Designing a nanobody against a DUF4276 protein

The starting design is a nanobody that reaches its target, a DUF4276 domain-containing protein from Methanomicrobiaceae, with all three of its binding loops, CDR1, CDR2 and CDR3. Every structure and outcome described here is a model's prediction rather than an experimental finding.

Target sequence: MTPSPLYVLLEGPDDERFFSRIVRPLLAENGYEMRVWKYACEKRQLTINLLHAVKKGGHAYIFVRDLDRTPYARLRVQETLDRFGHAIDPEMVVIVVPEIEGWYLAGVSEGAAARLGVCVPSWRTDRITKEVFRSLIPRGISRIEFMQAILEEYDVALARKKNRSFRFFMDWFVDGERLTAGGEKSPDFSSGRGIG

Starting nanobody: QVQLQESGGGLVQAGGSLRLSCAASGTISFRYDMGWYRQAPGKEREFVATISLAGFPEYADSVKGRFTISRDNAKNTVYLQMNSLKPEDTAVYYCAVISVYTDPDTLDADYWGQGTQVTVSS

Folding the sequences together gives this model.
């Protein structure tokens, strides 16, 4: 079986770290070889050129973007379309809610939290801001060390329950057939009245 | 445009069961869940259950173990099987379409049905 390239366009290093440790192995199980493009530090035209080449080659991609302080995911998707034009297909844009830190925390089990010496909320991480994440970092370790420690014991099944955007990503882009070019495809049920 | 049509409401004795149906008349993107909310007299509308296009369900704590949500994607229809009904389940039940990214407890659904009355007598 020859793995298919999957281009994952990520904002920055925290996203790349998460995807490399958690998502890459899962995609490999489904026959995809993940290739990362970090778009935040690139000129817009270089990202556009990449996307055109990927699409022209018949390869799949995912464009990943956080919600941040934007009130609705649909506005973030529209913002992305405005920036990249026809190079971006809206159905291939994945929103991280609220930010990648929420995905990091979603996979921290009670056992892992105890070993790390942190108190992680027992409820969903859909509202965990960078400020809350920063407040959880144990004394004496860096933010990056904390993130790496989280990923070493990460619980994917728990994360699907604790973060809606992660569940959506897993359902459609990892476990689903959204990326399959030649097989049966999930229908696009878009009925859009500009919400989302 | 999406229009939602609920059916299956009615009067039932405590301990009984009802099955609600909601048919959608338009295309619903995989970016949206379908679900159920309810509003009892004098109370705020509250989340009951959602289900994704992939079949992943979510329930309010008050109905876990008693209610089951399901969907038939070929018919664009979602169902709510309500068992072991209690008088406090009496409400107008609304079908809804909500973004996969939105916390259902915020009541920020994109489309609402007209509602169907469920009355549980003691």
């Amino acid at each position: 079986m020859t793995p298919s390239p999957l281009y994952v366009l990520l904002e920055g290093p925290d996203d790349e770290r998460f995807f490399s440790r958690i998502v890459r192995p899962l995609l490999a199980e489904n026959g995809y070889e993940m290739r990362v493009w970090k778009y935040a530090c690139e000129k817009r035209q270089l990202t556009i050129n990449l996307l055109h080449a990927v699409k022209k080659g018949g390869h799949a991609y995912i464009f990943v973007r956080d919600l941040d302080r934007t009130p609705y995911a649909r506005l973030r998707v529209q913002e992305t379309l405005d920036r990249f034009g026809h190079a971006i297909d809206p159905e291939m844009v994945v929103i991280v809610v609220p930010e990648i830190e929420g995905w990091y925390l979603a996979g921290v089990s009670e056992g892992a939290a105890a070993r790390l010496g942190v108190c992680v909320p027992s409820w969903r991480t859909d509202r965990i801001t960078k400020e809350v994440f920063r407040s959880l970092i144990p004394r004496g370790i860096s933010r990056i060390e904390f993130m790496q420690a989280i990923l070493e014991e990460y619980d994917v099944a728990l994360a699907r329950k604790k973060n809606r955007s992660f569940r959506f990503f897993m359902d459609w882009f990892v476990d689903g057939e959204r990326l399959t070019a030649g097989g049966e495809k999930s229908p696009d049920f878009s009925s859009g009245r500009g919400i989302g | 445009q999406v229009q939602l049509q609920e059916s299956g409401g009615g009067l039932v004795q405590a301990g009984g069961s009802l099955r609600l149906s909601c048919a959608a008349s338009g295309t619903i993107s995989f970016r949206y869940d379908m679900g159920w909310y309810r509003q009892a007299p004098g109370k705020e509308r509250e989340f009951v259950a959602t289900i994704s296009l992939a079949g992943f369900p979510e329930y309010a704590d008050s109905v876990k173990g008693r209610f089951t949500i399901s969907r038939d994607n070929a018919k664009n229809t979602v169902y709510l099987q309500m068992n072991s009904l209690k008088p406090e389940d009496t409400a107008v039940y609304y079908c809804a379409v909500i973004s996969v990214y939105t916390d259902p407890d915020t009541l920020d659904a994109d489309y609402w049905g007209q509602g169907t009355q469920v009355t549980v007598s003691s």

Residues are numbered sequentially along each chain, without an antibody numbering scheme. In CDR1, the binder's F30 lies against the target's helical F168, W172 and F173, while R31 hydrogen-bonds to the target backbone at P90 and V93. In CDR2, L53 and A54 rest on target W172, and E58 forms salt bridges with target R124, R164 and R167. In CDR3, V100 meets target F168, and Y101 nestles among target A73, I95, V97, S165 and F168.

Each trial edits the baseline, meaning the best design so far, and is judged against it.

1. L53->Q in CDR2: keep or toss, binding-wise? Keep; predicted binding improves. Glutamine leans on target W172 just as leucine does. Elsewhere, binder D108 gains a hydrogen bond to target Y72, and binder F30 loses touch with target E91. A polar amide may suit a partly exposed spot beside tryptophan, though the local contacts do not explain the gain. Q53 joins the baseline.

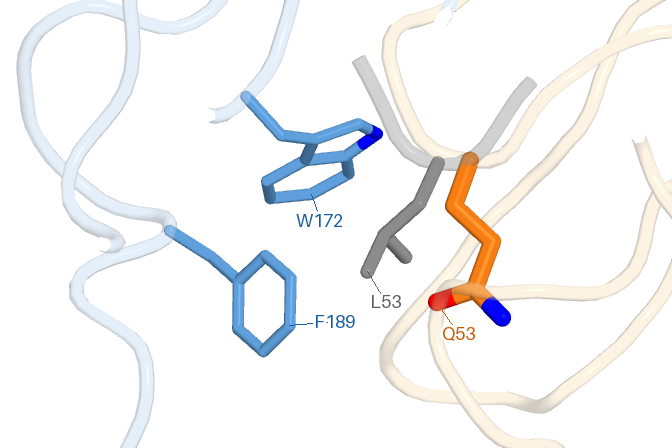
L53->Q beside target W172 and F189, with the old side chain in gray, the new one in orange and target residues in blue. Dashes in these pictures mark polar contacts in a single prediction; the description keeps to bonds found in a majority of the models.

2. Does D103->Y in CDR3 strengthen how the binder holds onto the target? No, predicted binding stays roughly where it was. The aspartate's salt bridge with target R127 gives way to a ring lying against target R124, D126 and R127. The binder moves, and its D105 takes up a bridge to R127, which may make up for the lost charge. The baseline keeps D103.

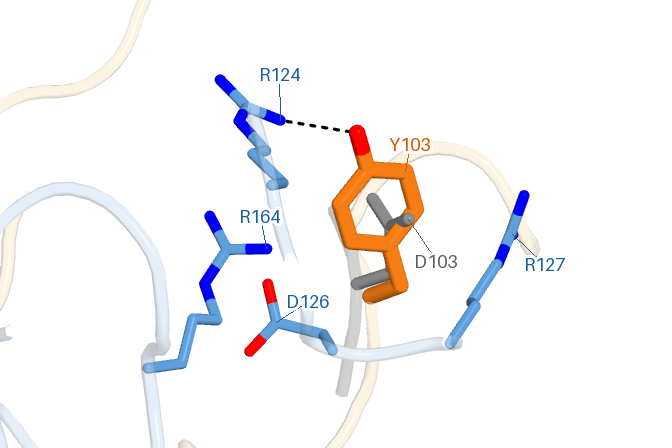
D103->Y with target R124, D126, R127 and R164.

3. Does the Q53->V/T102->I variant, edited in CDR2 and CDR3, still hold onto the target as well as before? No, it is predicted to hold on less well. Valine still meets target W172. Threonine only grazes target R164, whereas I102 hydrogen-bonds to it through the backbone. The binder settles differently, and its F30 loses target R178. Either edit could be responsible, and both are dropped.

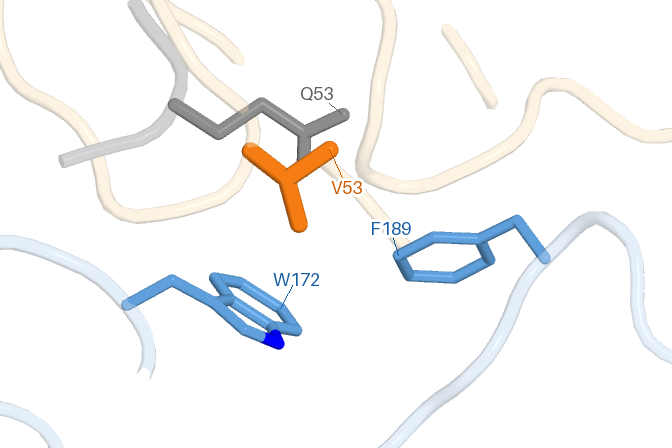
Q53->V near target W172 and F189.

4. S52->N in CDR2: keep or toss? Toss; predicted binding worsens. Serine just brushes target R167 and D171, and the longer asparagine makes a hydrogen bond to D171. However, binder A54 loses contact with D171, and the salt bridges from binder D33 to target R167 and from binder D103 to target R127 disappear. The new bond may come at the price of unsettling its surroundings.

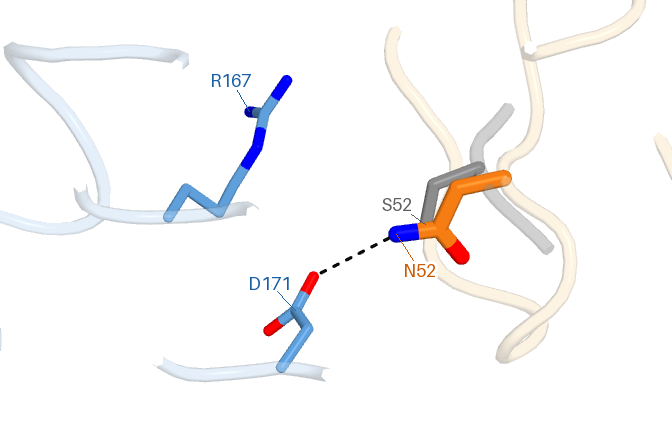
S52->N with target R167 and D171.

5. Does E58->Y in CDR2 tighten the binder's grip? No, the modelled binding is about the same. Glutamate pairs with target R124, R164 and R167. Tyrosine instead lies along target R124, K161 and R164 and hydrogen-bonds to the backbone of R160, while binder D33 picks up a bridge to R164 in the altered pose. These long basic side chains seem to accept a ring as well as an opposite charge. E58 stays.

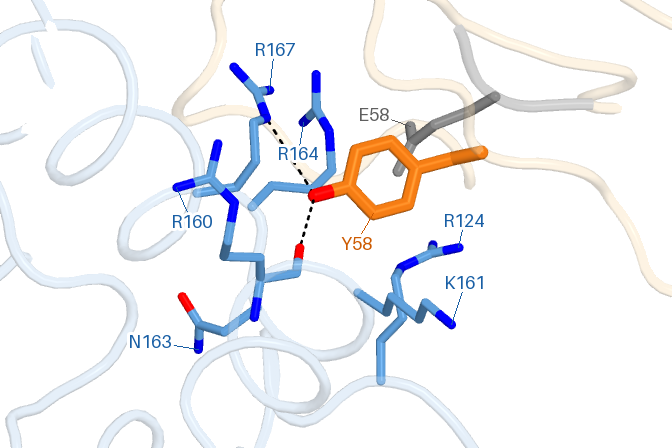
E58->Y among target R124, R160, K161, R164 and R167.

6. Does the F30->Y/Y101->M variant, edited in CDR1 and CDR3, hold on as well as before? No, its predicted hold is far weaker. In the baseline, both rings touch target F168, and Y101 also hydrogen-bonds to the backbone of target I95. The variant cannot be placed reliably, so its contacts are unknown. Disturbing two aromatic residues on one hydrophobic patch may be too much, but their effects cannot be separated. Neither edit is kept.

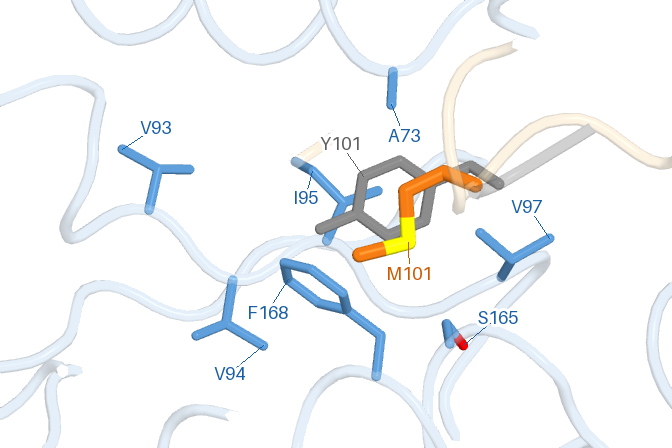
Y101->M at the site formed by target A73, I95, V97, S165 and F168.

7. F30->M in CDR1: keep or toss? Either; predicted binding is essentially unaffected. Phenylalanine touches target F168, W172, F173 and R178, while methionine, with the binder slightly differently placed, touches W172 and L179. A large, flexible, nonpolar side chain can apparently stand in for the ring. With nothing gained, the baseline retains F30.

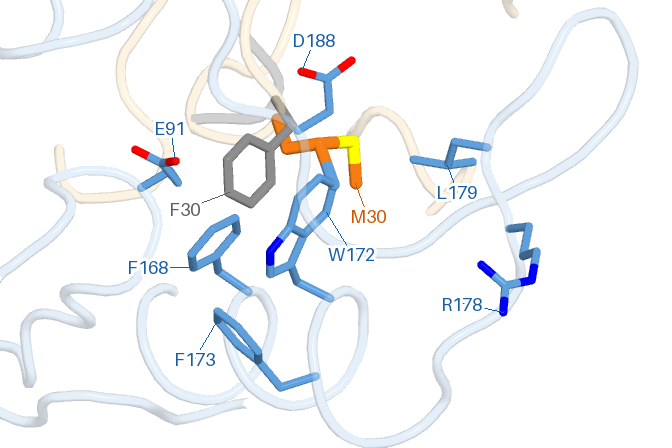
F30->M with target F168, W172, F173, R178 and L179.

8. Does F30->G/R31->I in CDR1 strengthen the hold? No, binding is predicted to weaken. Glycine has no side chain and only skims target F168 and W172. Isoleucine keeps the arginine's contact with F168 but cannot reproduce its hydrogen bonds to the target backbone at P90 and V93. Lost hydrophobic bulk and lost hydrogen bonds are both plausible causes, and the pair is discarded.

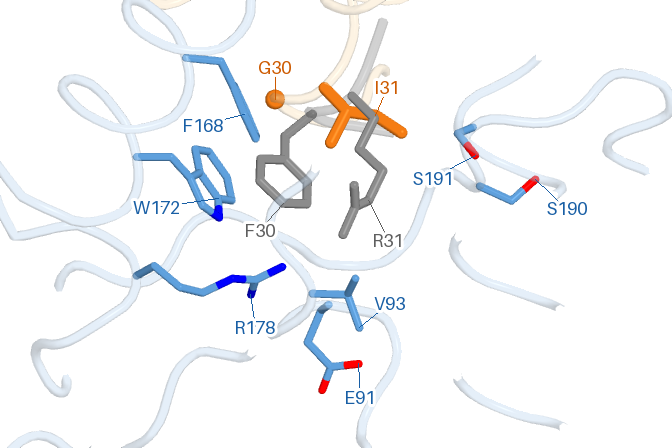
F30->G/R31->I near target E91, V93, F168, W172 and R178.

9. Does the G55->Q variant in CDR2 hold on as well as before? Yes, just as well in the prediction. Neither glycine nor glutamine makes lasting contact with the target, so the added side chain probably points into solvent. The baseline keeps G55.

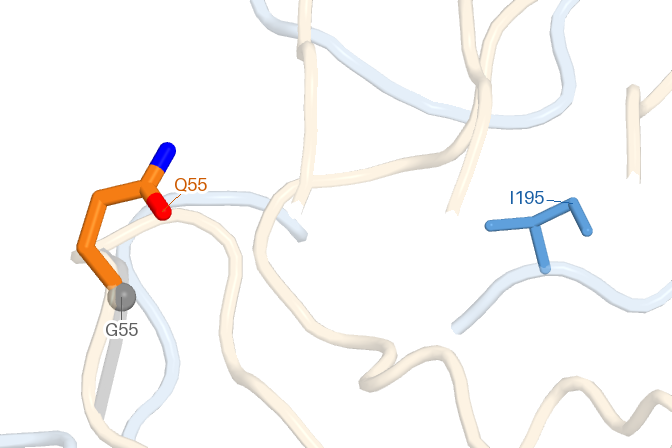
G55->Q with target I195.

10. F56->L in CDR2: keep or toss? Toss; computed binding worsens. The phenylalanine lies against target R167, whereas leucine leaves it and only grazes target D171. The binder shifts, and its A54 loses D171. A flat ring can stack against arginine's charged group, which suggests why a branched aliphatic side chain is a poor substitute.

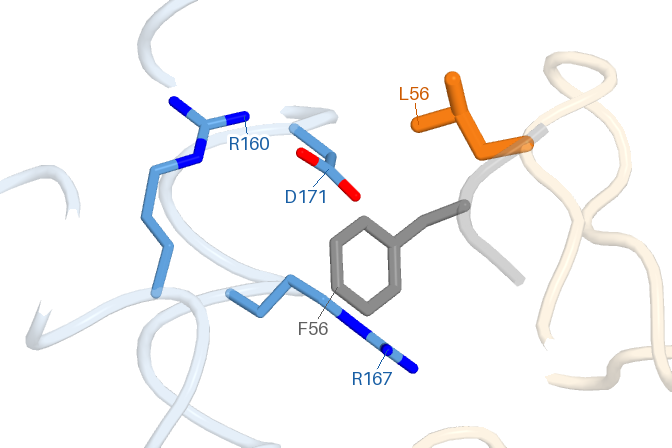
F56->L near target R160, R167 and D171.

11. Does G55->W in CDR2 strengthen the hold? No, predicted binding hardly changes. Unlike glycine, tryptophan reaches target F189, though the binder moves and its D33 loses the bridge to target R167. With glutamine also neutral here, position 55 looks tolerant but unrewarding. G55 remains.

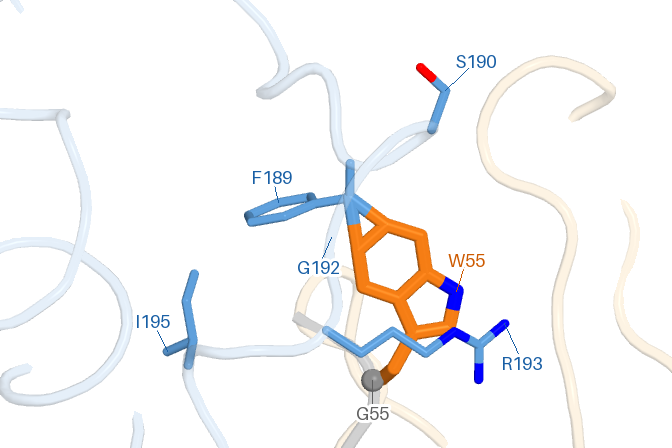
G55->W near target F189, S190, R193 and I195.

12. Does the T102->Y variant in CDR3 hold on as well as before? No, it is expected to hold on less well. Threonine makes only glancing contact with target R164. Tyrosine meets target Y72, hydrogen-bonds to R74 and adds a bond from its backbone to R164, as the binder repositions. These added contacts do not explain the decline. Both variants with a bulkier residue here fare worse, so the loop may prefer a small one. T102 stays.

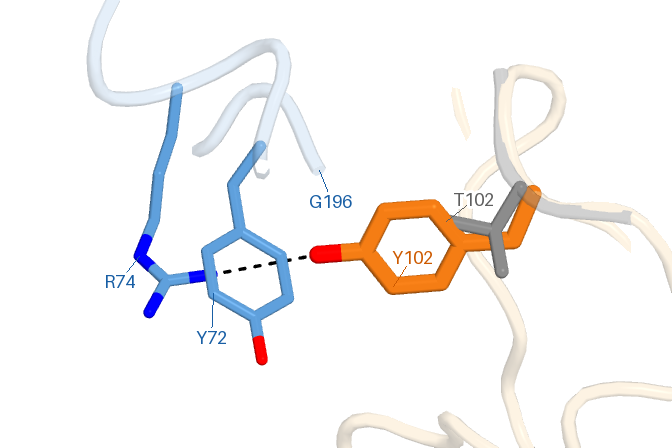
T102->Y with target Y72, R74 and G196.

13. D108->N in CDR3: keep or toss? Either; predicted binding is about unchanged. Asparagine remains against target Y72 but lacks the aspartate's hydrogen bond to it, and binder D33 again loses its bridge to target R167. Neither interaction appears essential. The baseline keeps D108.

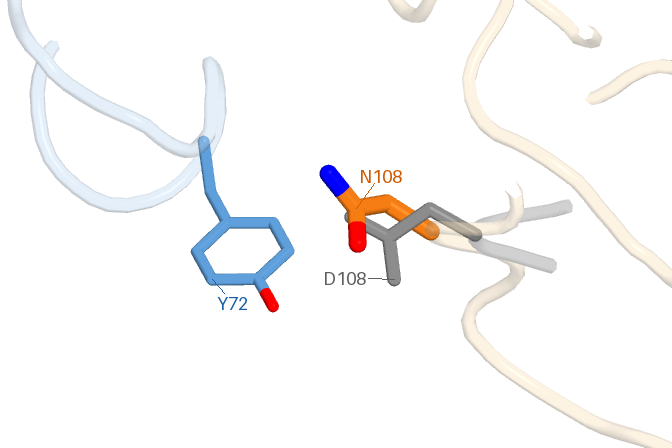
D108->N beside target Y72.

14. Does F56->Y/D105->E, in CDR2 and CDR3, strengthen the hold? Yes, it strengthens predicted binding. Tyrosine preserves a ring against target R167, and neither acid at position 105 has a persistent target contact. As the binder adjusts, its D103 gains a salt bridge to target R164 and its D33 loses the one to R167. The new bridge may help, but neither edit can be credited alone. Both enter the baseline.

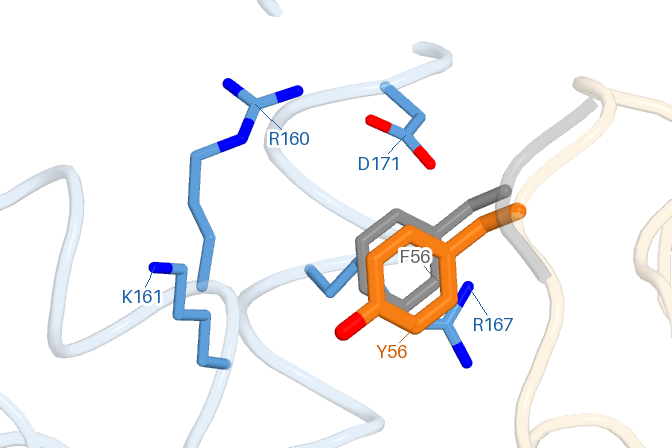
F56->Y near target R160, K161, R167 and D171.

15. Does the V100->A variant in CDR3 hold on as well as before? Yes, and even better according to the prediction. Alanine touches target F168 as valine does. The binder reseats, losing Y101's hydrogen bond to target I95 and D103's bridge to target R127. A smaller side chain may ease crowding against F168, although the contacts themselves do not account for the gain. A100 is carried forward.

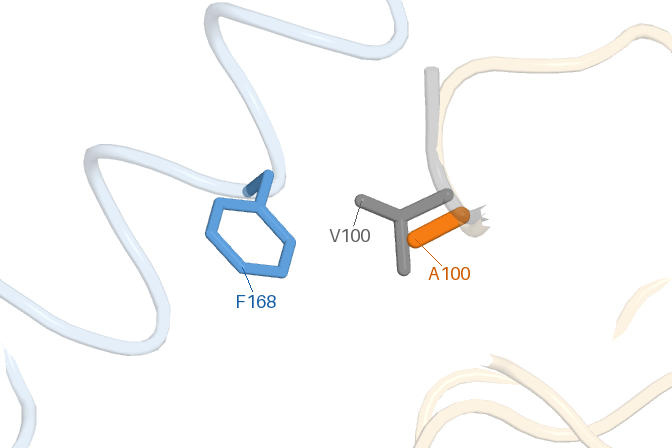
V100->A beside target F168.

16. F30->S in CDR1: keep or toss? Toss; predicted binding worsens sharply. Serine touches target W172 and hydrogen-bonds to R178, but gives up the ring's contacts with target E91, F168 and F173. Binder D103 also loses its bridge to target R164. Since methionine is tolerated here, the missing ingredient is probably nonpolar bulk, which a small polar side chain cannot supply.

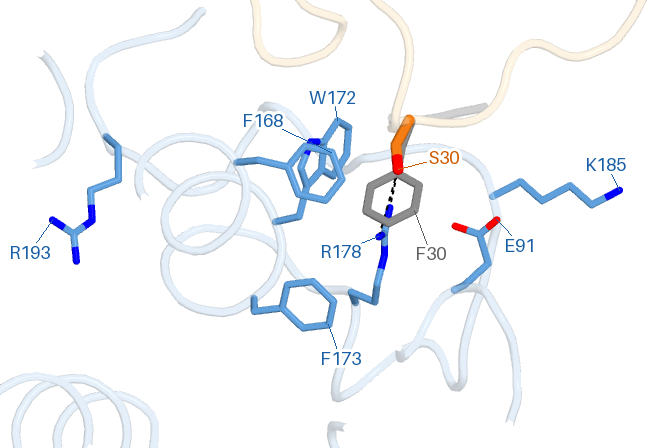
F30->S with target E91, F168, W172, F173 and R178.

17. Does D110->S in CDR3 strengthen the hold? No, predicted binding gets much weaker. The aspartate forms a salt bridge with target R74, which serine hardly reaches. Binder D108 pairs with R74 instead, but in the changed pose binder R31 loses target F168 and binder A54 loses target W172. The acid at 110 seems to help position the whole binder, so it stays.

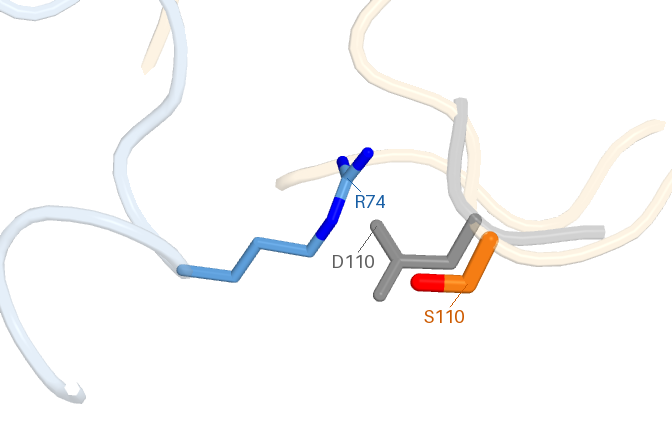
D110->S beside target R74, with the old binder laid onto the new pose.

18. Does the S29->E/F30->Y variant in CDR1 hold on as well as before? No, its predicted hold is weaker. Serine brushes target R193, while glutamate finds no stable partner. Tyrosine keeps most of the phenylalanine's contacts and hydrogen-bonds to the backbone of target E91, but loses F173. Binder R31 also loses its bond to target V93. The hydroxyl may displace the ring, though tyrosine is never tried alone here. Both edits are dropped.

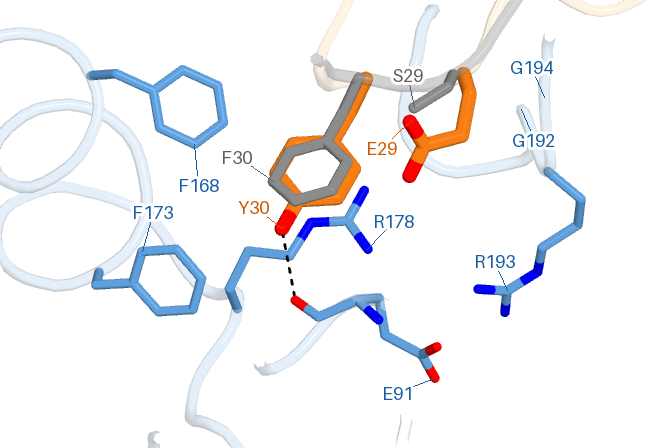
S29->E/F30->Y near target E91, F168, F173, R178 and R193.

The best design overall is the baseline from trial 15, carrying L53->Q/F56->Y/V100->A/D105->E. Its predicted binding is far better than the starting design's, and its interface is modelled with confidence.

Final nanobody: QVQLQESGGGLVQAGGSLRLSCAASGTISFRYDMGWYRQAPGKEREFVATISQAGYPEYADSVKGRFTISRDNAKNTVYLQMNSLKPEDTAVYYCAVISAYTDPETLDADYWGQGTQVTVSS

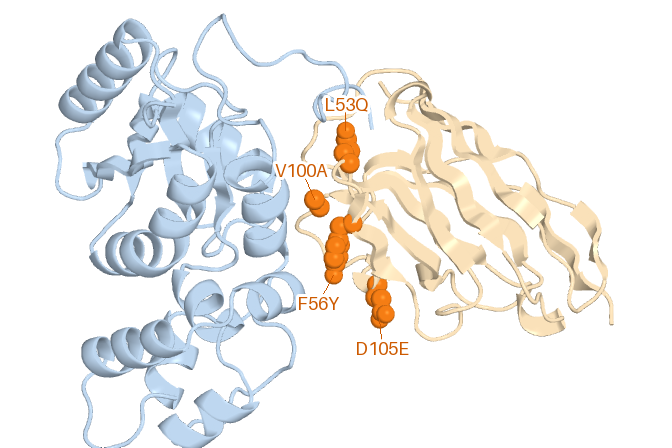
The whole final complex, with the target in pale blue, the binder in pale orange and side chains that differ from the start as orange spheres.

For this target, the predictions favor covering the hydrophobic patch at F168, W172 and F173 with a large nonpolar side chain at binder position 30, either phenylalanine or methionine. Binder Y101 covers the adjoining surface around target I95, and binder R31 bonds to the target backbone. Both are worth preserving, although each is only changed alongside position 30. Alanine is favored over valine at binder position 100, and glutamine over leucine at 53.

Around that patch, the target offers arginines. The predictions favor an acid at binder position 110 for target R74 and an aromatic ring at 56 for target R167. Binder positions 58 and 103 accept either an acid or tyrosine, and 55 and 108 tolerate the changes tried.

The predictions argue against a small residue at binder position 30, leucine at 56 and removing the charge at 110. They also discourage enlarging binder S52 or T102, where new hydrogen bonds come with weaker predicted binding.